The target is an arsenate reductase family protein from Bacillota. The site is a mostly helical surface, bordered by loops, where leucines and valines lie among charged and polar side chains.

Target sequence: MCVYTFICYGKCSTCQKARRHLEELNVSFVVREIKEENPTVEELKEWCAMSGLPLRKFFNTSGIKYRELELSKKMDSLSDEEKLVLLASDGMLVKRPLLVSEDTVIVGYRSDVYEGLK

The binder is a nanobody (VHH), with this starting sequence: QWQLVESGGGLVQAGGSLRLSCTASGRSISGLIMGWYRQTAGNEREWVAFIYSSGSANYADSVKGRFTISRDNAKNTVYLQMNSLKPEDTAVYYCARLAADERTGRPYFYWGQGTPVTVSS

Backbone model:
Amino acid sequence: MCVYTFICYGKCSTCQKARRHLEELNVSFVVREIKEENPTVEELKEWCAMSGLPLRKFFNTSGIKYRELELSKKMDSLSDEEKLVLLASDGMLVKRPLLVSEDTVIVGYRSDVYEGLK
Amino acid sequence: QWQLVESGGGLVQAGGSLRLSCTASGRSISGLIMGWYRQTAGNEREWVAFIYSSGSANYADSVKGRFTISRDNAKNTVYLQMNSLKPEDTAVYYCARLAADERTGRPYFYWGQGTPVTVSS
């Protein structure tokens, strides 16, 4: 029996839509606030491996911090270790929502992907 | 045993320059994000600059164009060249290493002892 962790920023409209969708699907989940309990390096390594996505997909590219650090210009020169440390240092750099379990990682919200959770 | 030792702080007139140094011992700074922060009494530490393993740098808006961060991996040292100093730059300056704890995976800042900088008008 799988219980998901829904990692979100409560004021984010996309996160609110995603949460509502999980409730409609009657999916079991617990909420984790990304600003208060940001992902660790070990969690990000595991999720990156599970998702098959490159680490750059875990960055919140629309965020103020992402722009302030000019990460769009630096992404190709950052090592994986640098990417992990940056993501873990500030939860507002992390793309949200994230939906995670022992065998599943969904980065961001897409309604067609969430429908597959039924 | 990781140690960061800052030096080069002091008293300087407005408009002047200082170069801060931060030498690490124990482990190499190669591959790490290094940085400088500063703190005035009663306030939280304020970010000043980062330097990445590539040599690329970022700066806080308040210091852009005046401060330059650099690294010398062979000497295990990070520098902060501070030009056109202003009284509001008065602070204790801390060298920082941004790293993850290998056991817990949590990021942490490893700080030096700090070097005080006073800019007189």
């Amino acid at each position: 029996m799988c219980v998901y962790t829904f990692i979100c920023y409560g004021k984010c409209s996309t996160c609110q839509k995603a949460r509502r969708h999980l409730e409609e699907l009657n999916v079991s989940f617990v909420v984790r606030e990304i600003k208060e309990e940001n992902p660790t390096v070990e969690e990000l390594k595991e999720w990156c491996a599970m998702s098959g996505l490159p680490l750059r997909k875990f960055f919140n590219t629309s965020g103020i911090k992402y722009r302030e650090l000019e990460l769009s210009k630096k992404m190709d020169s950052l090592s994986d270790e640098e990417k992990l440390v940056l993501l873990a240092s500030d939860g507002m750099l992390v793309k949200r929502p994230l939906l995670v379990s022992e065998d599943t990682v969904i980065v961001g919200y897409r309604s067609d992907v969430y429908e597959g959770l039924k | 045993q990781w140690q960061l030792v800052e030096s080069g702080g002091g008293l300087v007139q407005a408009g002047g320059s200082l170069r801060l140094s931060c030498t690490a011992s124990g482990r190499s700074i190669s591959g790490l994000i290094m940085g400088w922060y500063r703190q005035t009494a009663g306030n939280e530490r304020e970010w000043v600059a980062f330097i990445y393993s590539s040599g690329s740098a970022n700066y806080a808006d308040s210091v852009k164009g005046r401060f330059t961060i650099s690294r010398d991996n062979a000497k295990n040292t990070v520098y902060l060249q501070m030009n056109s100093l202003k009284p509001e730059d008065t602070a204790v300056y801390y060298c920082a290493r941004l790293a993850a704890d290998e056991r817990t995976g949590r990021p942490y800042f490893y700080w030096g002892q700090g070097t005080p900088v006073t800019v007189s008008s």

Residues are numbered sequentially along each chain, not by an antibody scheme. All structures and outcomes here are predictions, and none has been checked by experiment. Each step mutates the best design so far, called the baseline, and is compared with it.

## Step 1: position 53

The mutation is tyrosine in place of Ser53, a CDR2 residue that hydrogen bonds to target Glu82 through both backbone and side chain. The variant scores far below the baseline. It cannot be placed reliably on the target, plausibly because the large ring disrupts a close polar fit.

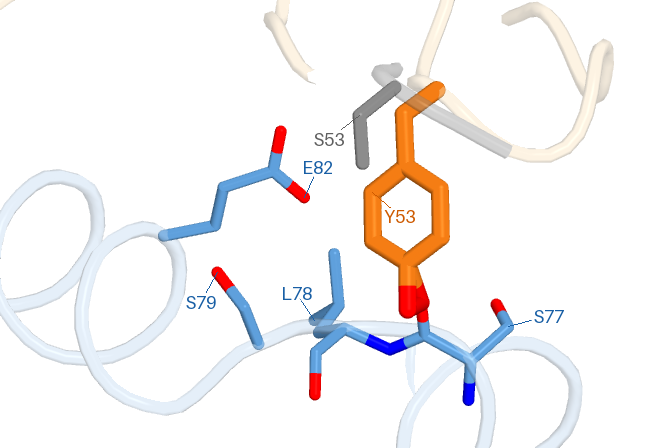
Tyrosine (orange) in place of Ser53 (gray), with target Ser77, Leu78, Ser79 and Glu82 in blue. In every panel, a dashed line is a polar contact in that particular model; some don't hold up in repeat predictions, and the text doesn't count them.

## Step 2: position 56

Lysine goes in place of Ser56 in CDR2, a hydrogen-bond partner of target Lys74. This is computed to be unfavorable, so serine stays. The binding geometry is uncertain, but repulsion between the lysines is a likely cause.

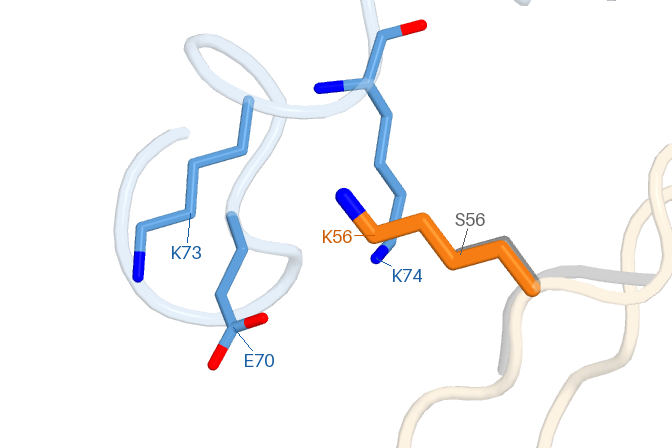
Lysine in place of Ser56, overlaid on the baseline pose near target Glu70, Lys73 and Lys74.

## Step 3: position 33

Ile33 in CDR1 rests against target Glu82 and Leu86. With lysine in its place, the design scores far below the baseline and has no dependable docking position. Although lysine could in principle pair with the glutamate, putting a charge against Leu86 probably costs more.

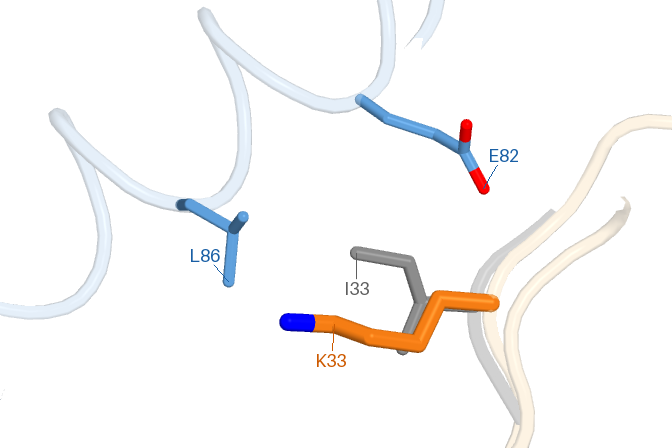
Lysine in place of Ile33, overlaid on the baseline pose beside target Glu82 and Leu86.

## Step 4: position 52

Phenylalanine in place of Tyr52 removes the hydroxyl from a CDR2 ring touching target Lys74, Leu78 and Leu86. It scores about level with the baseline and is not carried forward. The ring keeps its neighbors, while binder Ser56 gains packing and Asn58 a hydrogen bond with Lys74. The ring seems to matter more than the hydroxyl.

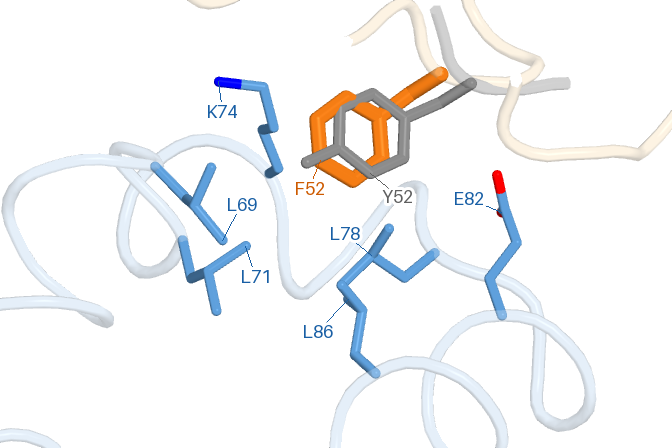
Phenylalanine in place of Tyr52, among target residues including Lys74, Leu78 and Leu86.

## Step 5: position 58

Threonine goes in place of Asn58 in CDR2, which hydrogen bonds to the backbone of target Leu69 and lies against Leu69 and Lys74. The mutation is computed to be favorable and enters the baseline. Thr58 still touches Leu69 but bonds to the backbone of target Glu68, and binder Arg106 loses contact with target Thr40. A shorter polar side chain may fit this stretch of backbone more easily.

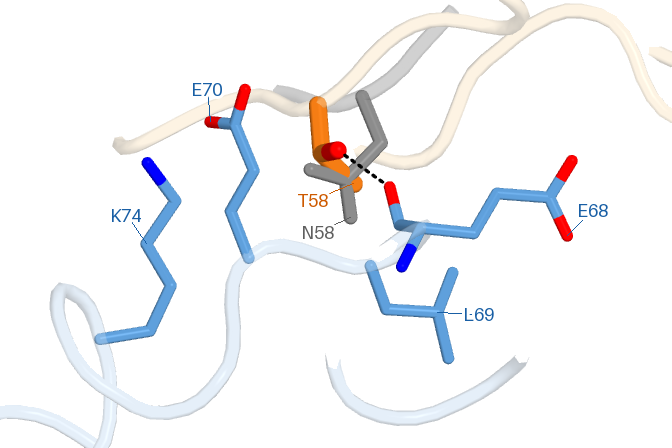
Threonine in place of Asn58, with target Glu68, Leu69, Glu70 and Lys74.

## Step 6: positions 33 and 54

This step puts tyrosine in place of Ile33 in CDR1 and asparagine in place of Ser54 in CDR2. The isoleucine contacts target Glu82 and Leu86, while the serine only grazes target Ser77. The pair is computed to be strongly unfavorable, leaving no trustworthy model of the complex. Crowding by tyrosine is plausible, but the effects cannot be separated.

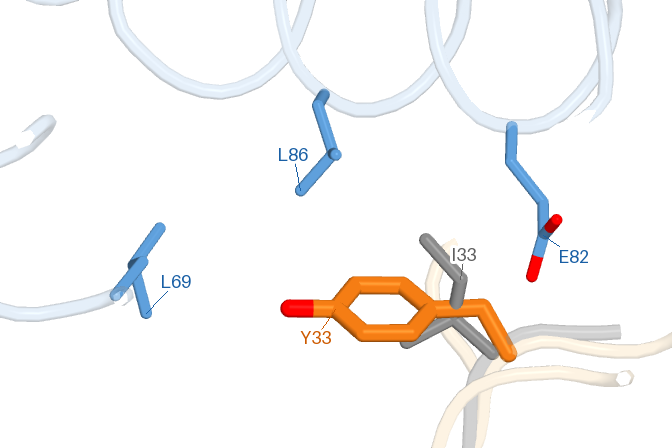
Tyrosine in place of Ile33, overlaid on the baseline pose near target Leu69, Glu82 and Leu86.

## Step 7: position 58

Binder Thr58 bonds to the backbone of target Glu68 and touches Leu69. Arginine in its place scores far below the baseline, and the binder's placement becomes uncertain. Despite the nearby glutamates, arginine is probably too long for a position so close to the target backbone.

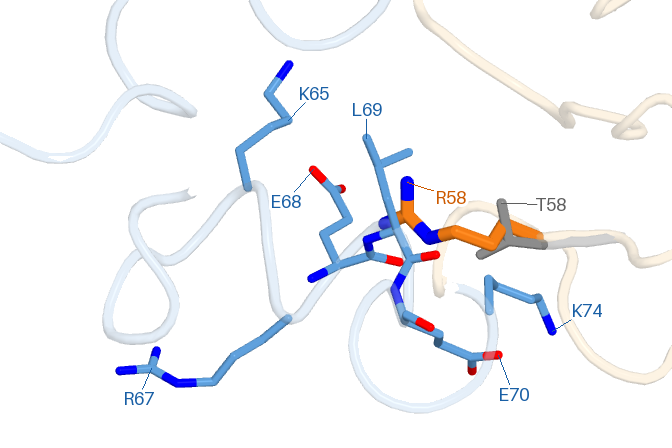
Arginine in place of Thr58, overlaid on the baseline pose near target residues including Glu68, Leu69, Glu70 and Lys74.

## Step 8: position 50

Tyrosine in place of Phe50 adds a hydroxyl to the CDR2 ring that leans on target Leu69. The change is computed to be roughly neutral, and phenylalanine stays. Tyrosine makes the same contact, suggesting that either ring covers this leucine adequately.

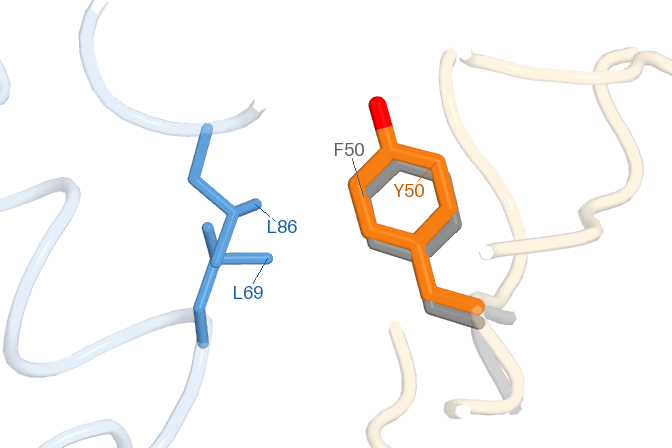
Tyrosine in place of Phe50, with target Leu69 and Leu86.

## Step 9: positions 31 and 33

Lysines go in place of Gly31 and Ile33 in CDR1. The glycine just brushes target Glu82, and the isoleucine sits against Glu82 and Leu86. The variant scores far below the baseline, with no well-defined binding arrangement. Lysine at position 33 is strongly unfavorable alone in step 3, so it could account for this result.

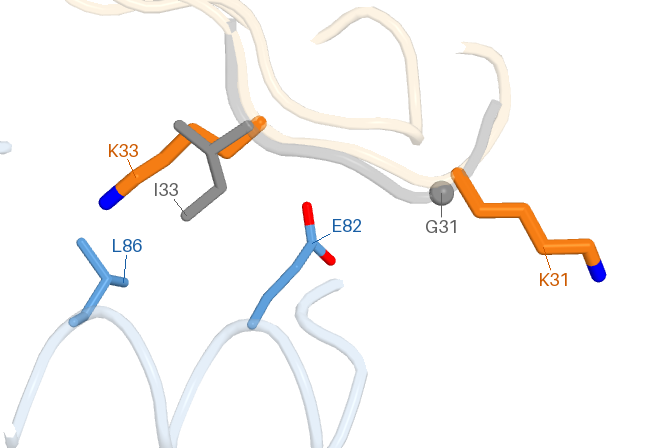
Lysines in place of Gly31 and Ile33, overlaid on the baseline pose beside target Glu82 and Leu86.

## Step 10: positions 56 and 107

The mutations are aspartate in place of Ser56 in CDR2 and valine in place of Pro107 in CDR3. The serine touches and hydrogen bonds to target Lys74, and the proline meets target Ala88 and Ser89. Together they score above the baseline, and both are kept.

Asp56 lies against Lys74 and hydrogen bonds to target Ser77, while Val107 adds target Val85 to the proline's contacts. Binder Thr58 shifts its hydrogen bond to the backbone of target Leu69, Tyr52 loses contact with Lys74, and Leu98 with Ser89. Charge complementarity and broader nonpolar packing may both help, but neither mutation is tested alone.

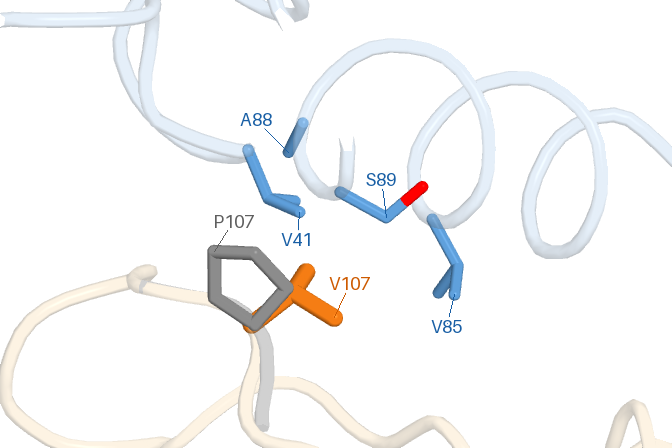
Valine in place of Pro107, with target Val41, Val85, Ala88 and Ser89.

## Step 11: position 105

Methionine goes in place of Gly105 in CDR3, whose backbone hydrogen bonds to that of target Val41. The mutation is computed to be unfavorable. The bond survives, methionine touches target Val41 and Glu42, and binder Trp47 gains contact with target Glu68. These contacts do not explain the decline; the loop may need glycine's conformational freedom.

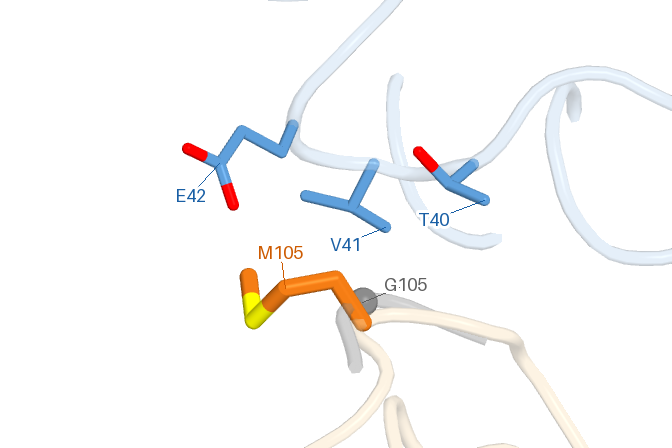
Methionine in place of Gly105, with target Thr40, Val41 and Glu42.

## Step 12: position 58

Serine in place of Thr58 removes a methyl group from the residue that touches target Leu69 and bonds to its backbone. The variant scores above the baseline and replaces it. Serine keeps those interactions, binder Tyr52 regains target Lys74, and Asp56 loses its bond to target Ser77. Given the asparagine, threonine and arginine results, a small polar side chain appears to fit best.

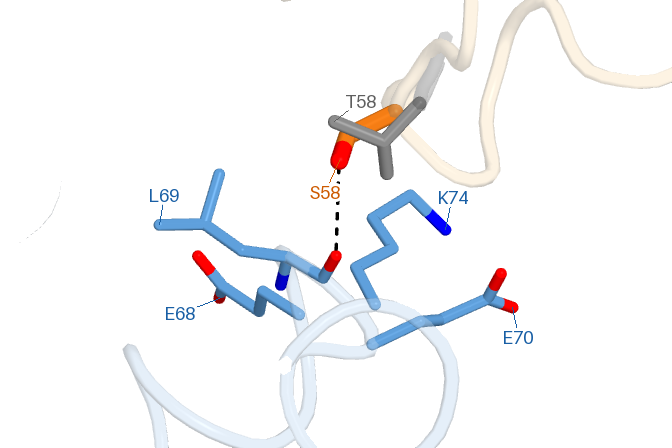
Serine in place of Thr58, with target Glu68, Leu69, Glu70 and Lys74.

## Step 13: position 98

Leu98 in CDR3 contacts target Val85. Tryptophan in its place scores below the baseline. The ring reaches target Leu86 and Ser89 as well as Val85, but its bulk may strain the surrounding fit enough to outweigh the wider contact.

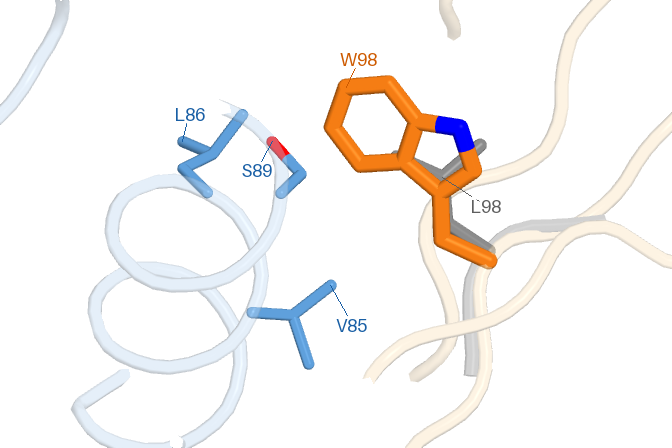
Tryptophan in place of Leu98, with target Val85, Leu86 and Ser89.

## Step 14: position 52

Arginine goes in place of Tyr52, which now rests on target Lys74 and Leu78. This is computed to be highly unfavorable, and the complex cannot be modelled with confidence. Unlike phenylalanine, arginine gives up the aromatic ring and brings positive charge toward Lys74, either of which could be responsible.

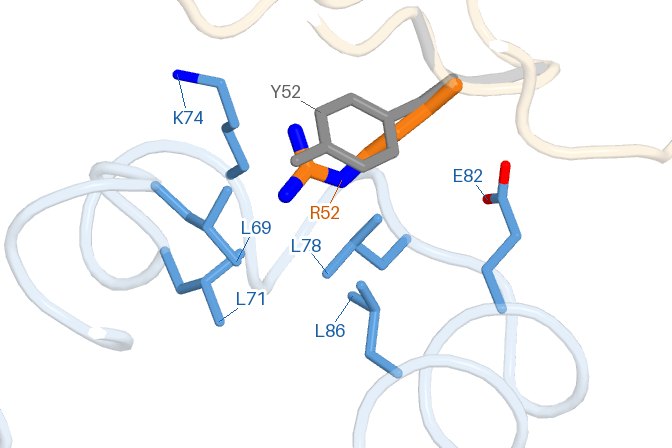
Arginine in place of Tyr52, overlaid on the baseline pose among target residues including Lys74, Leu78 and Leu86.

## Step 15: position 109

The mutation is proline in place of Phe109, a CDR3 residue with no persistent target contact. It is computed to be favorable and joins the baseline. Proline also makes no lasting contact, but binder Ile33 now reaches target Val85, Arg106 meets target Asn38, and Val107 forms a backbone-to-backbone hydrogen bond with target Ala88. Proline restricts the backbone and may hold CDR3 in a better-fitting shape.

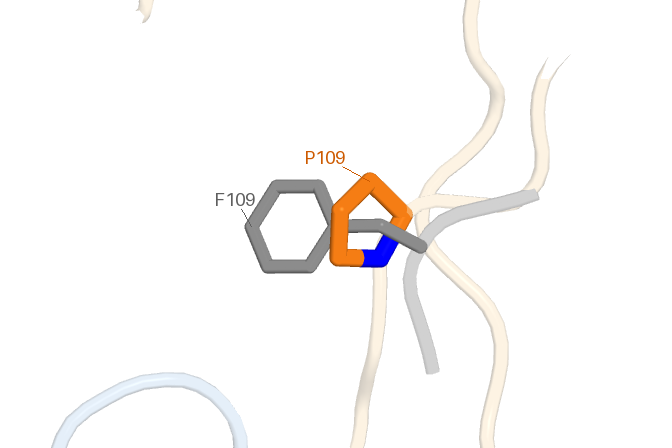
Proline in place of Phe109, with no target residue near enough to draw.

## Step 16: position 31

Gly31 in CDR1 makes only glancing contact with target Glu82. With arginine in its place, the design scores about the same as the baseline, which stands. Arginine forms a salt bridge with target Glu81, perhaps too exposed to water to add much.

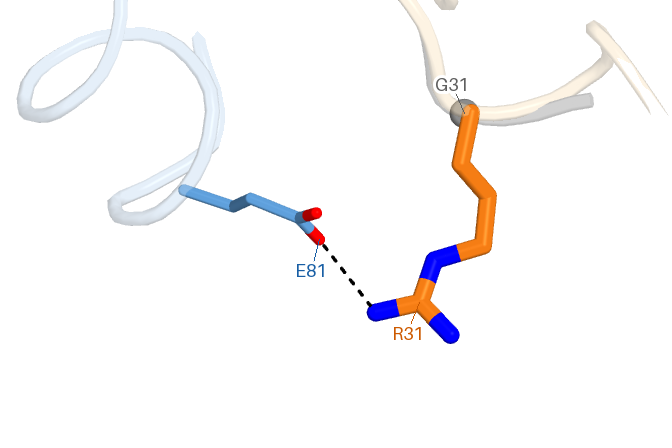
Arginine in place of Gly31, with target Glu81.

## Step 17: position 31

Tyrosine goes in place of Gly31, at the fringe of contact with target Glu82. The variant scores below the baseline, so glycine remains. The ring finds no consistent partner on the target. Contacts leave the drop unexplained, and since arginine is tolerated, size alone is an unlikely cause.

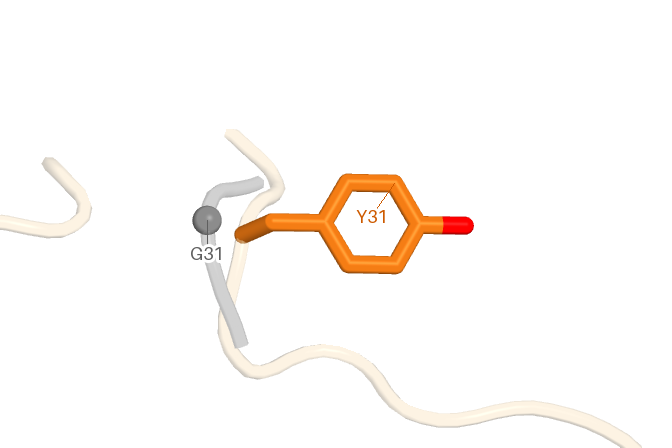
Tyrosine in place of Gly31, with no target residue near enough to draw.

## The resulting design

The best design overall comes from step 15 and scores far above the start. It carries aspartate in place of Ser56, serine in place of Asn58, valine in place of Pro107 and proline in place of Phe109.

Final sequence: QWQLVESGGGLVQAGGSLRLSCTASGRSISGLIMGWYRQTAGNEREWVAFIYSSGDASYADSVKGRFTISRDNAKNTVYLQMNSLKPEDTAVYYCARLAADERTGRVYPYWGQGTPVTVSS

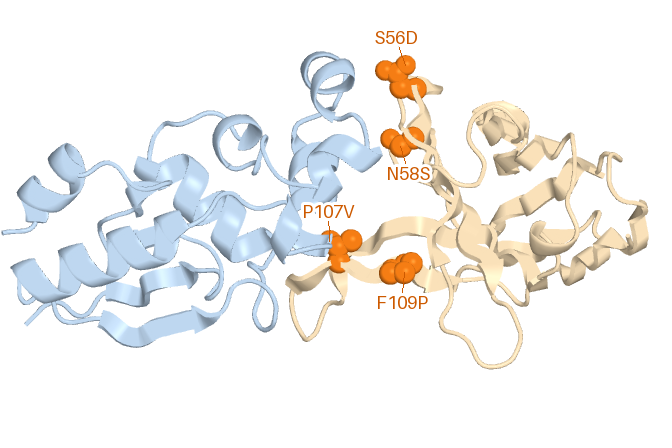
The whole final complex, with the target pale blue, the binder pale orange and side chains that differ from the start as orange spheres.

The interface is predicted with confidence. In this model, binder Asp56 hydrogen bonds to target Ser77, the Ala57 backbone bonds to target Lys74, and framework Lys64 forms a salt bridge with target Glu70. Binder Arg106 bonds to target Asn38, though it sits near the like charge of target Arg32.

## What this target wants

The predictions favor nonpolar cover for target Leu69, Leu78, Val85 and Leu86. The binder supplies it with aromatic rings at positions 47, 50 and 52, where phenylalanine and tyrosine serve about equally at the latter two, and with moderately sized aliphatic residues at 33, 98 and 107.

Around that patch, they favor short polar side chains: serine at 53 for target Glu82 and serine at 58 for the Leu69 backbone. Aspartate at 56 appears to suit target Lys74 and Ser77, though its benefit is seen only together with valine at 107. In CDR3, glycine at 105 and proline at 109 are preferred, probably for loop shape.

The predictions argue against positive charge at binder positions 33, 52, 56 and 58, large rings at 31, 53 and 98, and methionine at 105. On this surface, they favor compact side chains that preserve the fit over larger ones that simply touch more of the target.